The target is an Hpt domain-containing protein from Oscillospiraceae.

Target sequence: MDEMTRRCLAEAGVDTEDALRRFLGNEALLLKFLARFGQDENFPRLCDAMARGDEKAAFEAAHTLKGVCGNLSLQELSRQVSDLVESLRAGRIDAAAAQLPAVEREYHRAKTALEALS

Starting nanobody, numbered sequentially along the chain: QVQLQESGGGLVQPGGSLRLSCAASGSTSGIEYLGWYRQAPGKQREQVATIDPRGNANYADSVKGRFTISRDNAKNTVYLQMNSLKPEDTAVYYCNAQEVDAGGKPLASWGQGTQVTVSS

Structure prediction before any mutation:
Amino acid sequence: MDEMTRRCLAEAGVDTEDALRRFLGNEALLLKFLARFGQDENFPRLCDAMARGDEKAAFEAAHTLKGVCGNLSLQELSRQVSDLVESLRAGRIDAAAAQLPAVEREYHRAKTALEALS
Amino acid sequence: QVQLQESGGGLVQPGGSLRLSCAASGSTSGIEYLGWYRQAPGKQREQVATIDPRGNANYADSVKGRFTISRDNAKNTVYLQMNSLKPEDTAVYYCNAQEVDAGGKPLASWGQGTQVTVSS
């Protein structure tokens, strides 16, 4: 993997070594699926559900986003989403709303950095 | 589920050639990459070559120019032509299929392995 690509993944918050282990050293497959993260609909769905007060839809979107982040080794975003998922699981909607800005920042940070891979 | 059946391993002199074959069967439409990994005694399993459905191939630096991966889409079979073999190529060679599920999880299927031994 070249140095520019490694910097791009680090900027996105990807744990590059964990991601490569999960993808069996297949850099091309890893990069293909990291680039597809820009098409993720789960964060927009989370935002829409939170705005409507639809707790079930918010939990489903957040839980799915957490899984995607874990599969792609997006560590920082995964940590922020996990905190929000736990707040929603406990019915603490005001806590989840307070956590959403941090998730949003990490989501856009990852999305912007990974779009450079196209 | 994908099943992989390897063949073509054996004993060969340095500088010799072998051709490995791997037939994929089962639910093969979701395969992103077919390929070959190898594991020498006491070492970690390492990527040798991978190929996507369009024929785009990638090689480990240690085998570039000596090994060629190819596939026959009609037969769902991947081949590894190994030329100019060296003692360092001695390993168990595993056929591998890589998929990614709906949730983005990387999934792998493995063959049983075939021994390649390069010795004088």

All structures here are computer models, and the binding outcomes drawn from them are predictions, not measurements.

## Trial 1: position 104

Q: What happens with leucine in place of Gly104, in the binder's CDR3 loop?

A: The swap is expected to help. Glycine only grazes the target's Asn71, whereas leucine reaches Phe33, Val68 and Leu72 on the target's helices. These form a hydrophobic patch, and covering it with a nonpolar side chain probably explains the gain. This design becomes the template, the best so far and the base for further swaps.

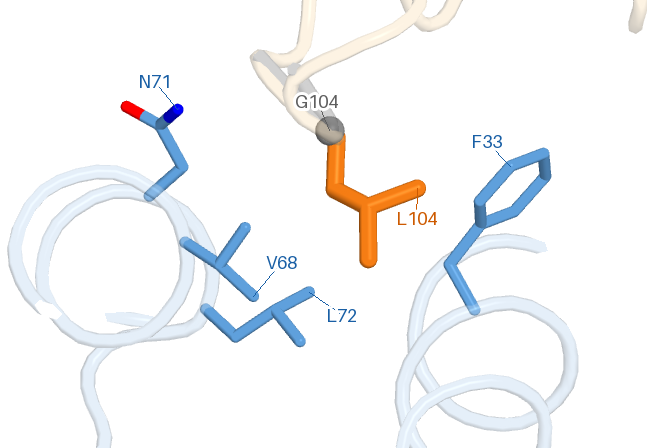
Leucine in place of Gly104 beside target Phe33, Val68, Asn71 and Leu72, with the old side chain gray, the new one orange and the target's residues blue. The close-ups each come from a single predicted structure, whose polar contacts are dashed; the text counts only contacts that most of the models share.

## Trial 2: positions 104 and 105

Q: What if CDR3 takes glycine in place of Leu104 and asparagine in place of Lys105?

A: Together they are expected to hurt badly, so the template stays. The leucine's hold on the hydrophobic patch is removed, along with a lysine that rests against the target's Asn71. The model can no longer place the binder reliably, so no new contacts can be read, and this trial cannot divide the blame.

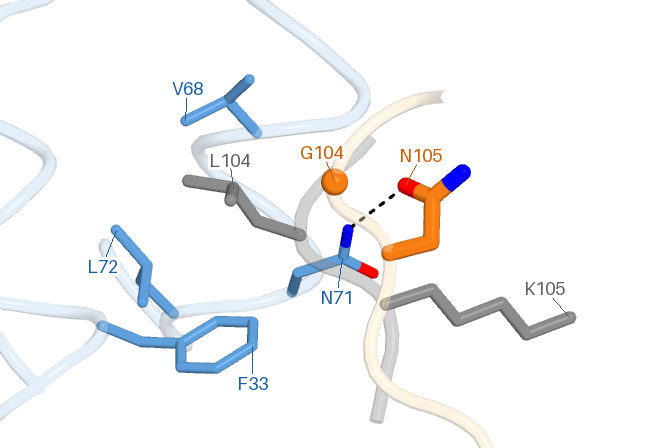
Glycine in place of Leu104 and asparagine in place of Lys105, with target Phe33, Val68, Asn71 and Leu72.

## Trial 3: positions 32 and 103

Q: How does the binder fare with histidine in place of Glu32 in CDR1 and proline in place of Gly103 in CDR3?

A: The pair is expected to hurt severely and is dropped. In the template, Glu32 forms a salt bridge with the target's Lys32 and touches its Leu29 and Phe33, while the Gly103 backbone hydrogen-bonds to target Asn71. Histidine lacks the negative charge, and proline restricts the backbone. Either could be responsible, and the modelled pose is too uncertain to tell.

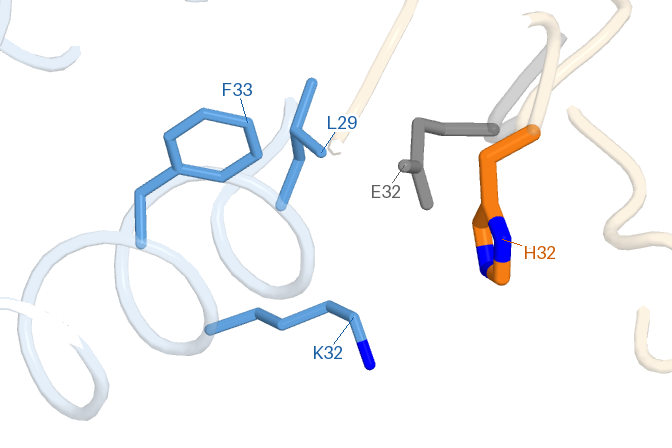
Histidine in place of Glu32, with target Leu29, Lys32 and Phe33.

## Trial 4: positions 103 and 106

Q: What comes of tyrosine in place of Gly103 and leucine in place of Pro106, both in CDR3?

A: This combination is expected to help. Tyr103 keeps the backbone hydrogen bond to target Asn71 and adds contact with target Thr64. Where proline touched the target's Arg22 and Phe23, Leu106 meets Phe23 and Leu24, a good chemical match. Added nonpolar contact may outweigh the loss of a hydrogen bond from the binder's Gln98 to the target's Phe23 backbone, though neither swap can be credited alone. Both join Leu104 in the template.

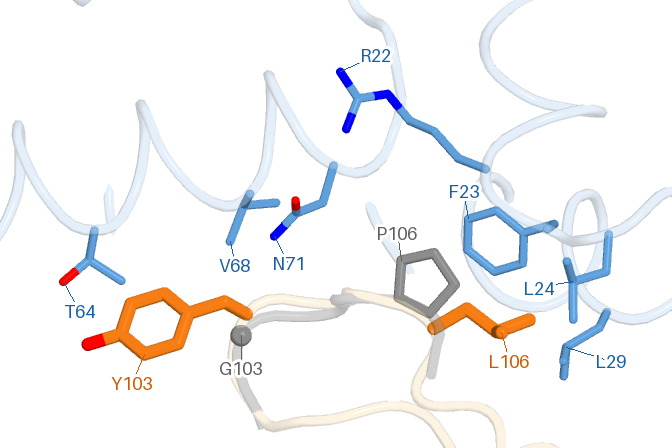
Leucine in place of Pro106 and tyrosine in place of Gly103, with target Arg22, Phe23, Leu24, Leu29, Thr64, Val68 and Asn71.

## Trial 5: position 33

Q: What does valine in place of the binder's Tyr33, in CDR1, do?

A: It is expected to hurt, and tyrosine stays. Both residues touch the target's Leu29, so the contacts alone do not explain the loss. A small branched side chain may cover that leucine less well than a broad ring.

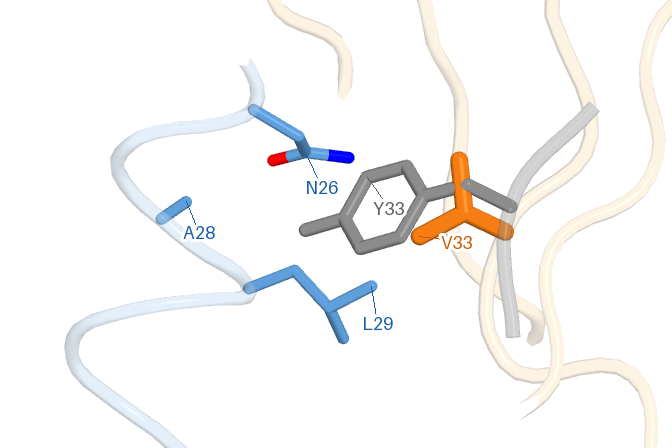
Valine in place of Tyr33, with target Asn26, Ala28 and Leu29.

## Trial 6: position 33

Q: And with isoleucine in place of the binder's Tyr33?

A: This swap is expected to hurt a great deal and is set aside. Isoleucine still touches target Leu29, but the binder's Gln98 loses its hydrogen bond to Asn26 in a target loop. Valine and isoleucine both branch close to the backbone, which suggests that shape matters here and that hydrophobicity is not enough.

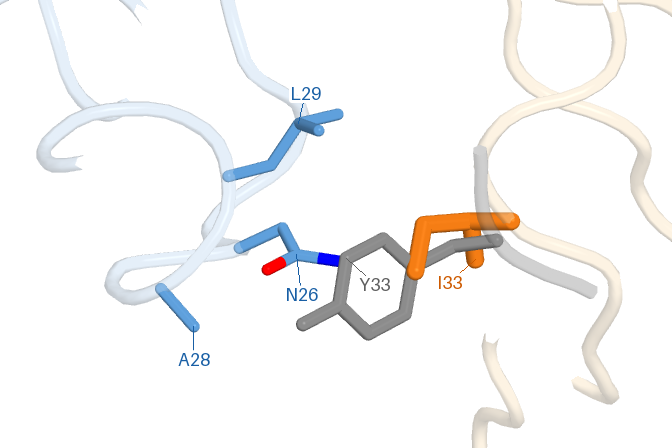
Isoleucine in place of Tyr33, with target Asn26, Ala28 and Leu29.

## Trial 7: position 104

Q: What is the effect of glycine in place of the binder's Leu104, on its own?

A: The swap is expected to hurt, so leucine remains. Position 104 loses the target's Phe33, Val68 and Leu72, and takes over the backbone hydrogen bond to target Asn71 from Tyr103.

The binder also shifts. Its Glu32 and Val100 leave target Leu29, while Glu32 gains a salt bridge to target Arg36, Tyr103 meets target His63, and Leu106 reaches target Phe33. These gains apparently cannot replace a side chain anchored in the hydrophobic patch.

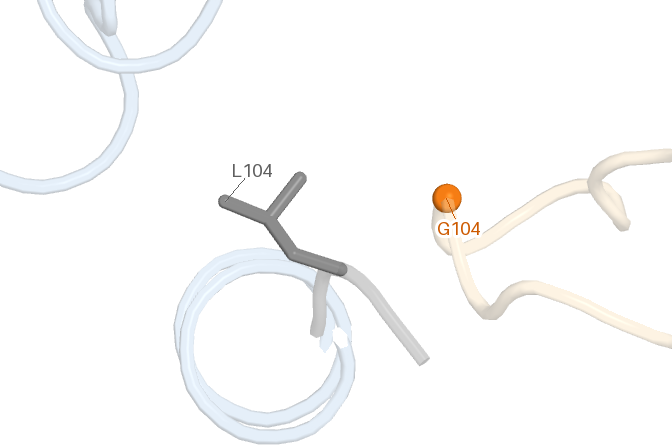
Glycine in place of Leu104, with the old binder overlaid on the new pose and no target residue near enough to draw.

## Trial 8: position 103

Q: How does serine in place of the binder's Tyr103 compare?

A: Little change is expected, and the template keeps tyrosine. Serine gives up target Thr64 but retains the backbone hydrogen bond to target Asn71 and adds another to the same residue. The ring seems dispensable, which hints that Leu106 supplied much of the gain in trial 4.

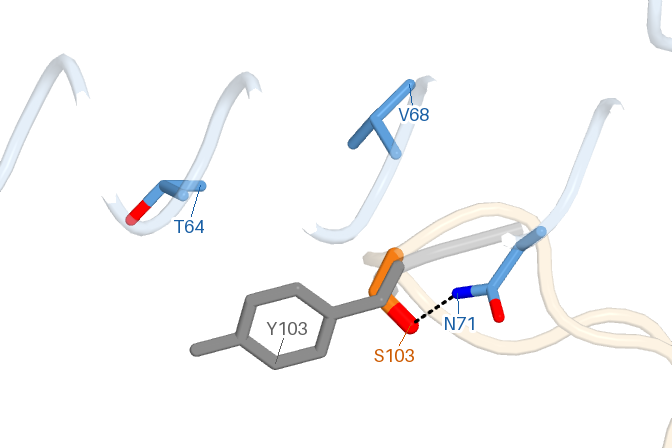
Serine in place of Tyr103, with target Thr64, Val68 and Asn71.

## Trial 9: positions 58 and 106

Q: What follows from lysine in place of Asn58 in CDR2 and isoleucine in place of Leu106 in CDR3?

A: The two are expected to hurt heavily, and neither is kept. In the template, Asn58 just brushes the target's Ala28, and Leu106 lies against its Phe23 and Leu24. The new design has no dependable modelled pose. Isoleucine's branching may fit poorly, or the long, charged lysine may be unwelcome, but the effects cannot be separated.

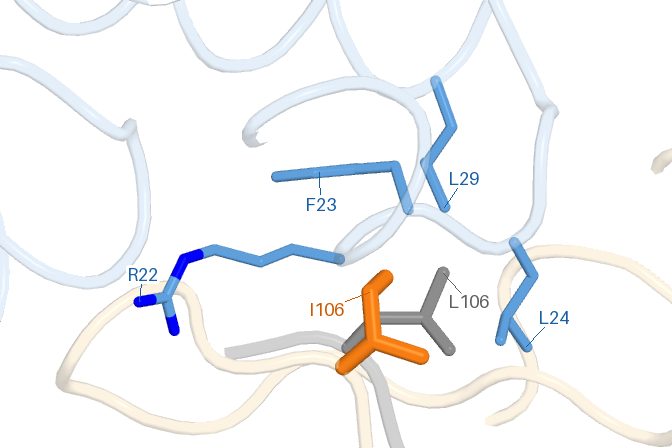
Isoleucine in place of Leu106, with target Arg22, Phe23, Leu24 and Leu29.

## Trial 10: position 104

Q: What happens with tyrosine in place of the binder's Leu104?

A: Tyrosine is expected to help. It keeps the target's Phe33, Val68 and Leu72, extends to its Arg36 and Phe37, and hydrogen-bonds to the Arg36 backbone. The larger aromatic side chain probably fills this phenylalanine-lined site more completely. The template now carries Tyr103, Tyr104 and Leu106.

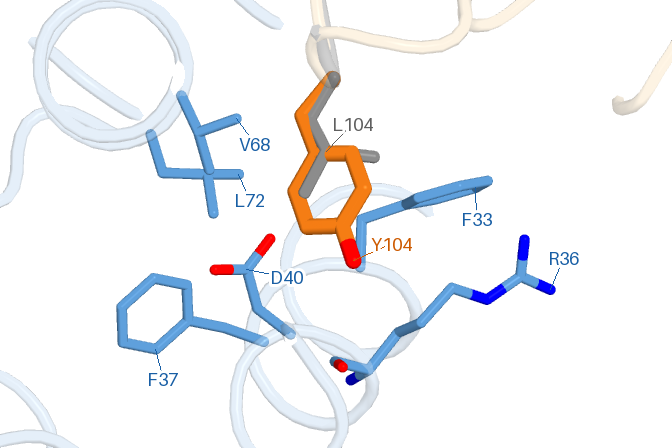
Tyrosine in place of Leu104, with target Phe33, Arg36, Phe37, Asp40, Val68 and Leu72.

## Trial 11: position 105

Q: What does asparagine in place of the binder's Lys105 do by itself?

A: It is expected to hurt, so lysine stays. Both side chains touch the target's Asn71, leaving no clear explanation in the contacts. Lysine's length or charge may matter. With trial 7, this suggests that both swaps contributed to the loss in trial 2.

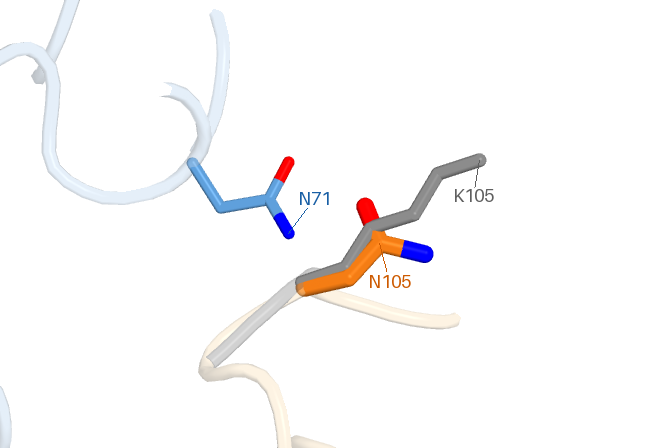
Asparagine in place of Lys105, with target Asn71.

## Trial 12: position 106

Q: How does the design respond to alanine in place of Leu106?

A: The swap is expected to hurt and is not carried forward. Alanine still touches the target's Phe23 and Leu24, but the surroundings change. The binder's framework residues Tyr37 and Trp110 lose contact with Leu24, and Tyr37 also loses its hydrogen bond to that residue's backbone.

New contacts from the binder's Val100 to Phe23 and Ala108 to Leu24 seem not to compensate. Leucine's bulk may hold this target loop in position against the framework.

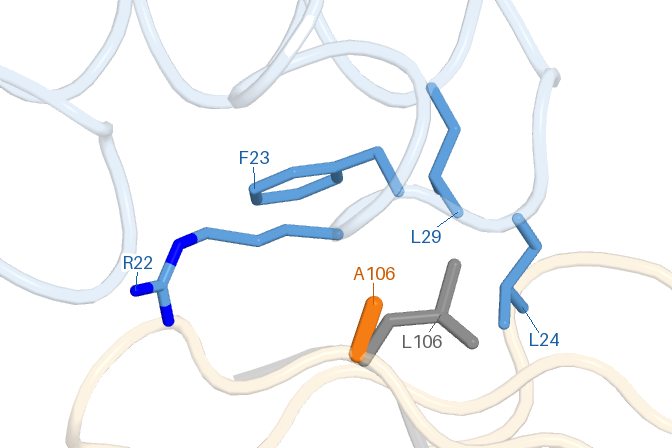
Alanine in place of Leu106, with target Arg22, Phe23, Leu24 and Leu29.

## Trial 13: position 103

Q: What about glutamate in place of the binder's Tyr103?

A: No real difference is expected, and the template is unchanged. Glutamate preserves both the contact with target Thr64 and the backbone hydrogen bond to target Asn71. Since aromatic, small polar and acidic residues perform alike, the backbone probably does the useful work here.

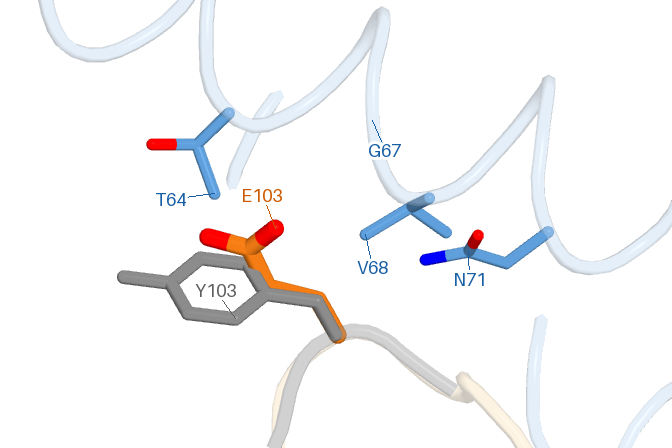
Glutamate in place of Tyr103, with target Thr64, Gly67, Val68 and Asn71.

## Trial 14: position 104

Q: What is the result of phenylalanine in place of the binder's Tyr104?

A: The swap is expected to be about neutral, so tyrosine is retained. Phenylalanine touches the same target residues, Phe33, Arg36, Phe37, Val68 and Leu72, without the hydrogen bond to the Arg36 backbone. Tyrosine's advantage over leucine therefore seems to come from the ring, with little owed to the hydroxyl.

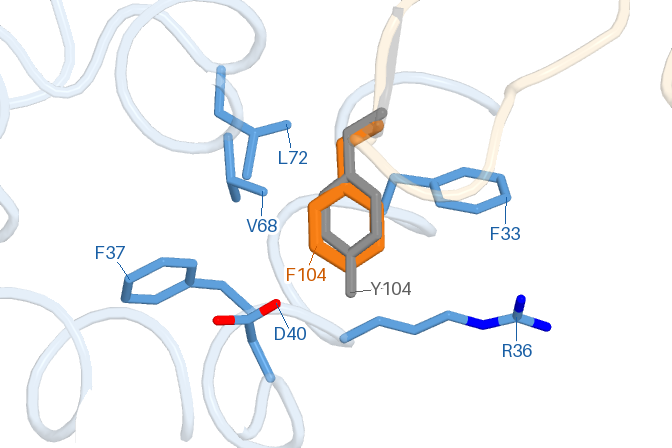
Phenylalanine in place of Tyr104, with target Phe33, Arg36, Phe37, Asp40, Val68 and Leu72.

## Trial 15: position 53

Q: What comes of threonine in place of Pro53, in the binder's CDR2?

A: It is expected neither to help nor to hurt, and proline stays. Neither residue makes consistent contact with the target, which probably explains the indifference.

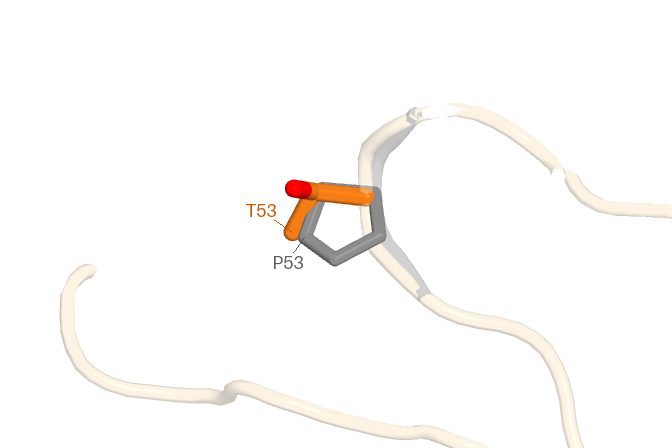
Threonine in place of Pro53, with no target residue near enough to draw.

## Trial 16: position 103

Q: With Tyr104 now beside it, how does serine in place of the binder's Tyr103 fare?

A: Again, little change is expected, and the template stands. Serine trades contact with target Thr64 for an extra hydrogen bond to target Asn71, keeping the backbone bond. This position appears tolerant whether its neighbor is leucine or tyrosine.

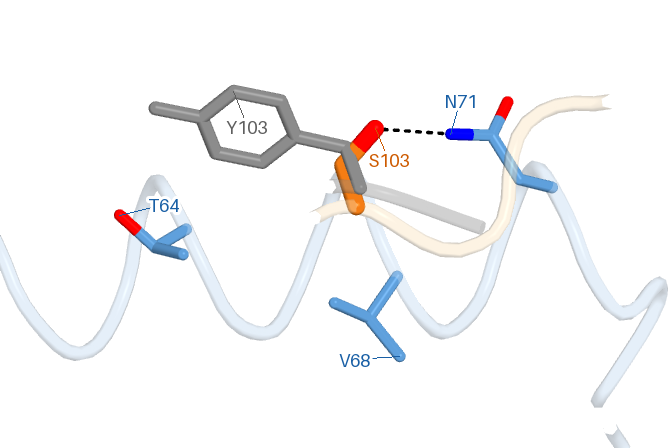
Serine in place of Tyr103, with target Thr64, Val68 and Asn71.

## The resulting design

The best design is the template from trial 10, with tyrosine in place of Gly103, tyrosine in place of Gly104 and leucine in place of Pro106. It is predicted to bind far better than the starting nanobody, and its interface is modelled with confidence.

Final sequence: QVQLQESGGGLVQPGGSLRLSCAASGSTSGIEYLGWYRQAPGKQREQVATIDPRGNANYADSVKGRFTISRDNAKNTVYLQMNSLKPEDTAVYYCNAQEVDAYYKLLASWGQGTQVTVSS

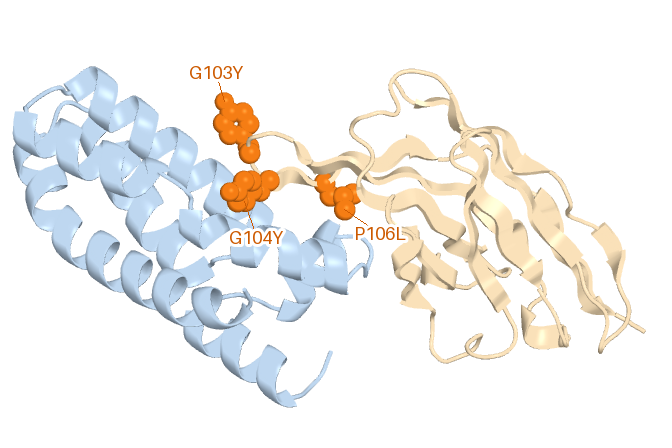
The whole final complex, with the target pale blue, the binder pale orange and the side chains that differ from the start as orange spheres.

## What this target wants

The predictions favor a binder whose CDR3 covers two hydrophobic areas. Position 104 does best with an aromatic ring, tyrosine or phenylalanine, against the target's Phe33, Arg36, Phe37, Val68 and Leu72. Position 106 favors leucine against target Phe23 and Leu24, with the binder's Tyr37 and Trp110 also holding Leu24.

Between them, lysine is preferred to asparagine at 105. Position 103 accepts tyrosine, serine or glutamate, each keeping a backbone hydrogen bond to target Asn71. In CDR1, tyrosine is favored at 33, against target Leu29. The best model also retains the binder's Glu32 salt bridge to target Lys32, its Gln98 hydrogen bond to target Asn26 and its Val100 against target Leu29 and Phe33, though none of these is tested alone.

The predictions argue against glycine at binder position 104, alanine at 106, asparagine at 105, and valine or isoleucine at 33. They also strongly disfavor His32 with Pro103 and Lys58 with Ile106, but only as pairs.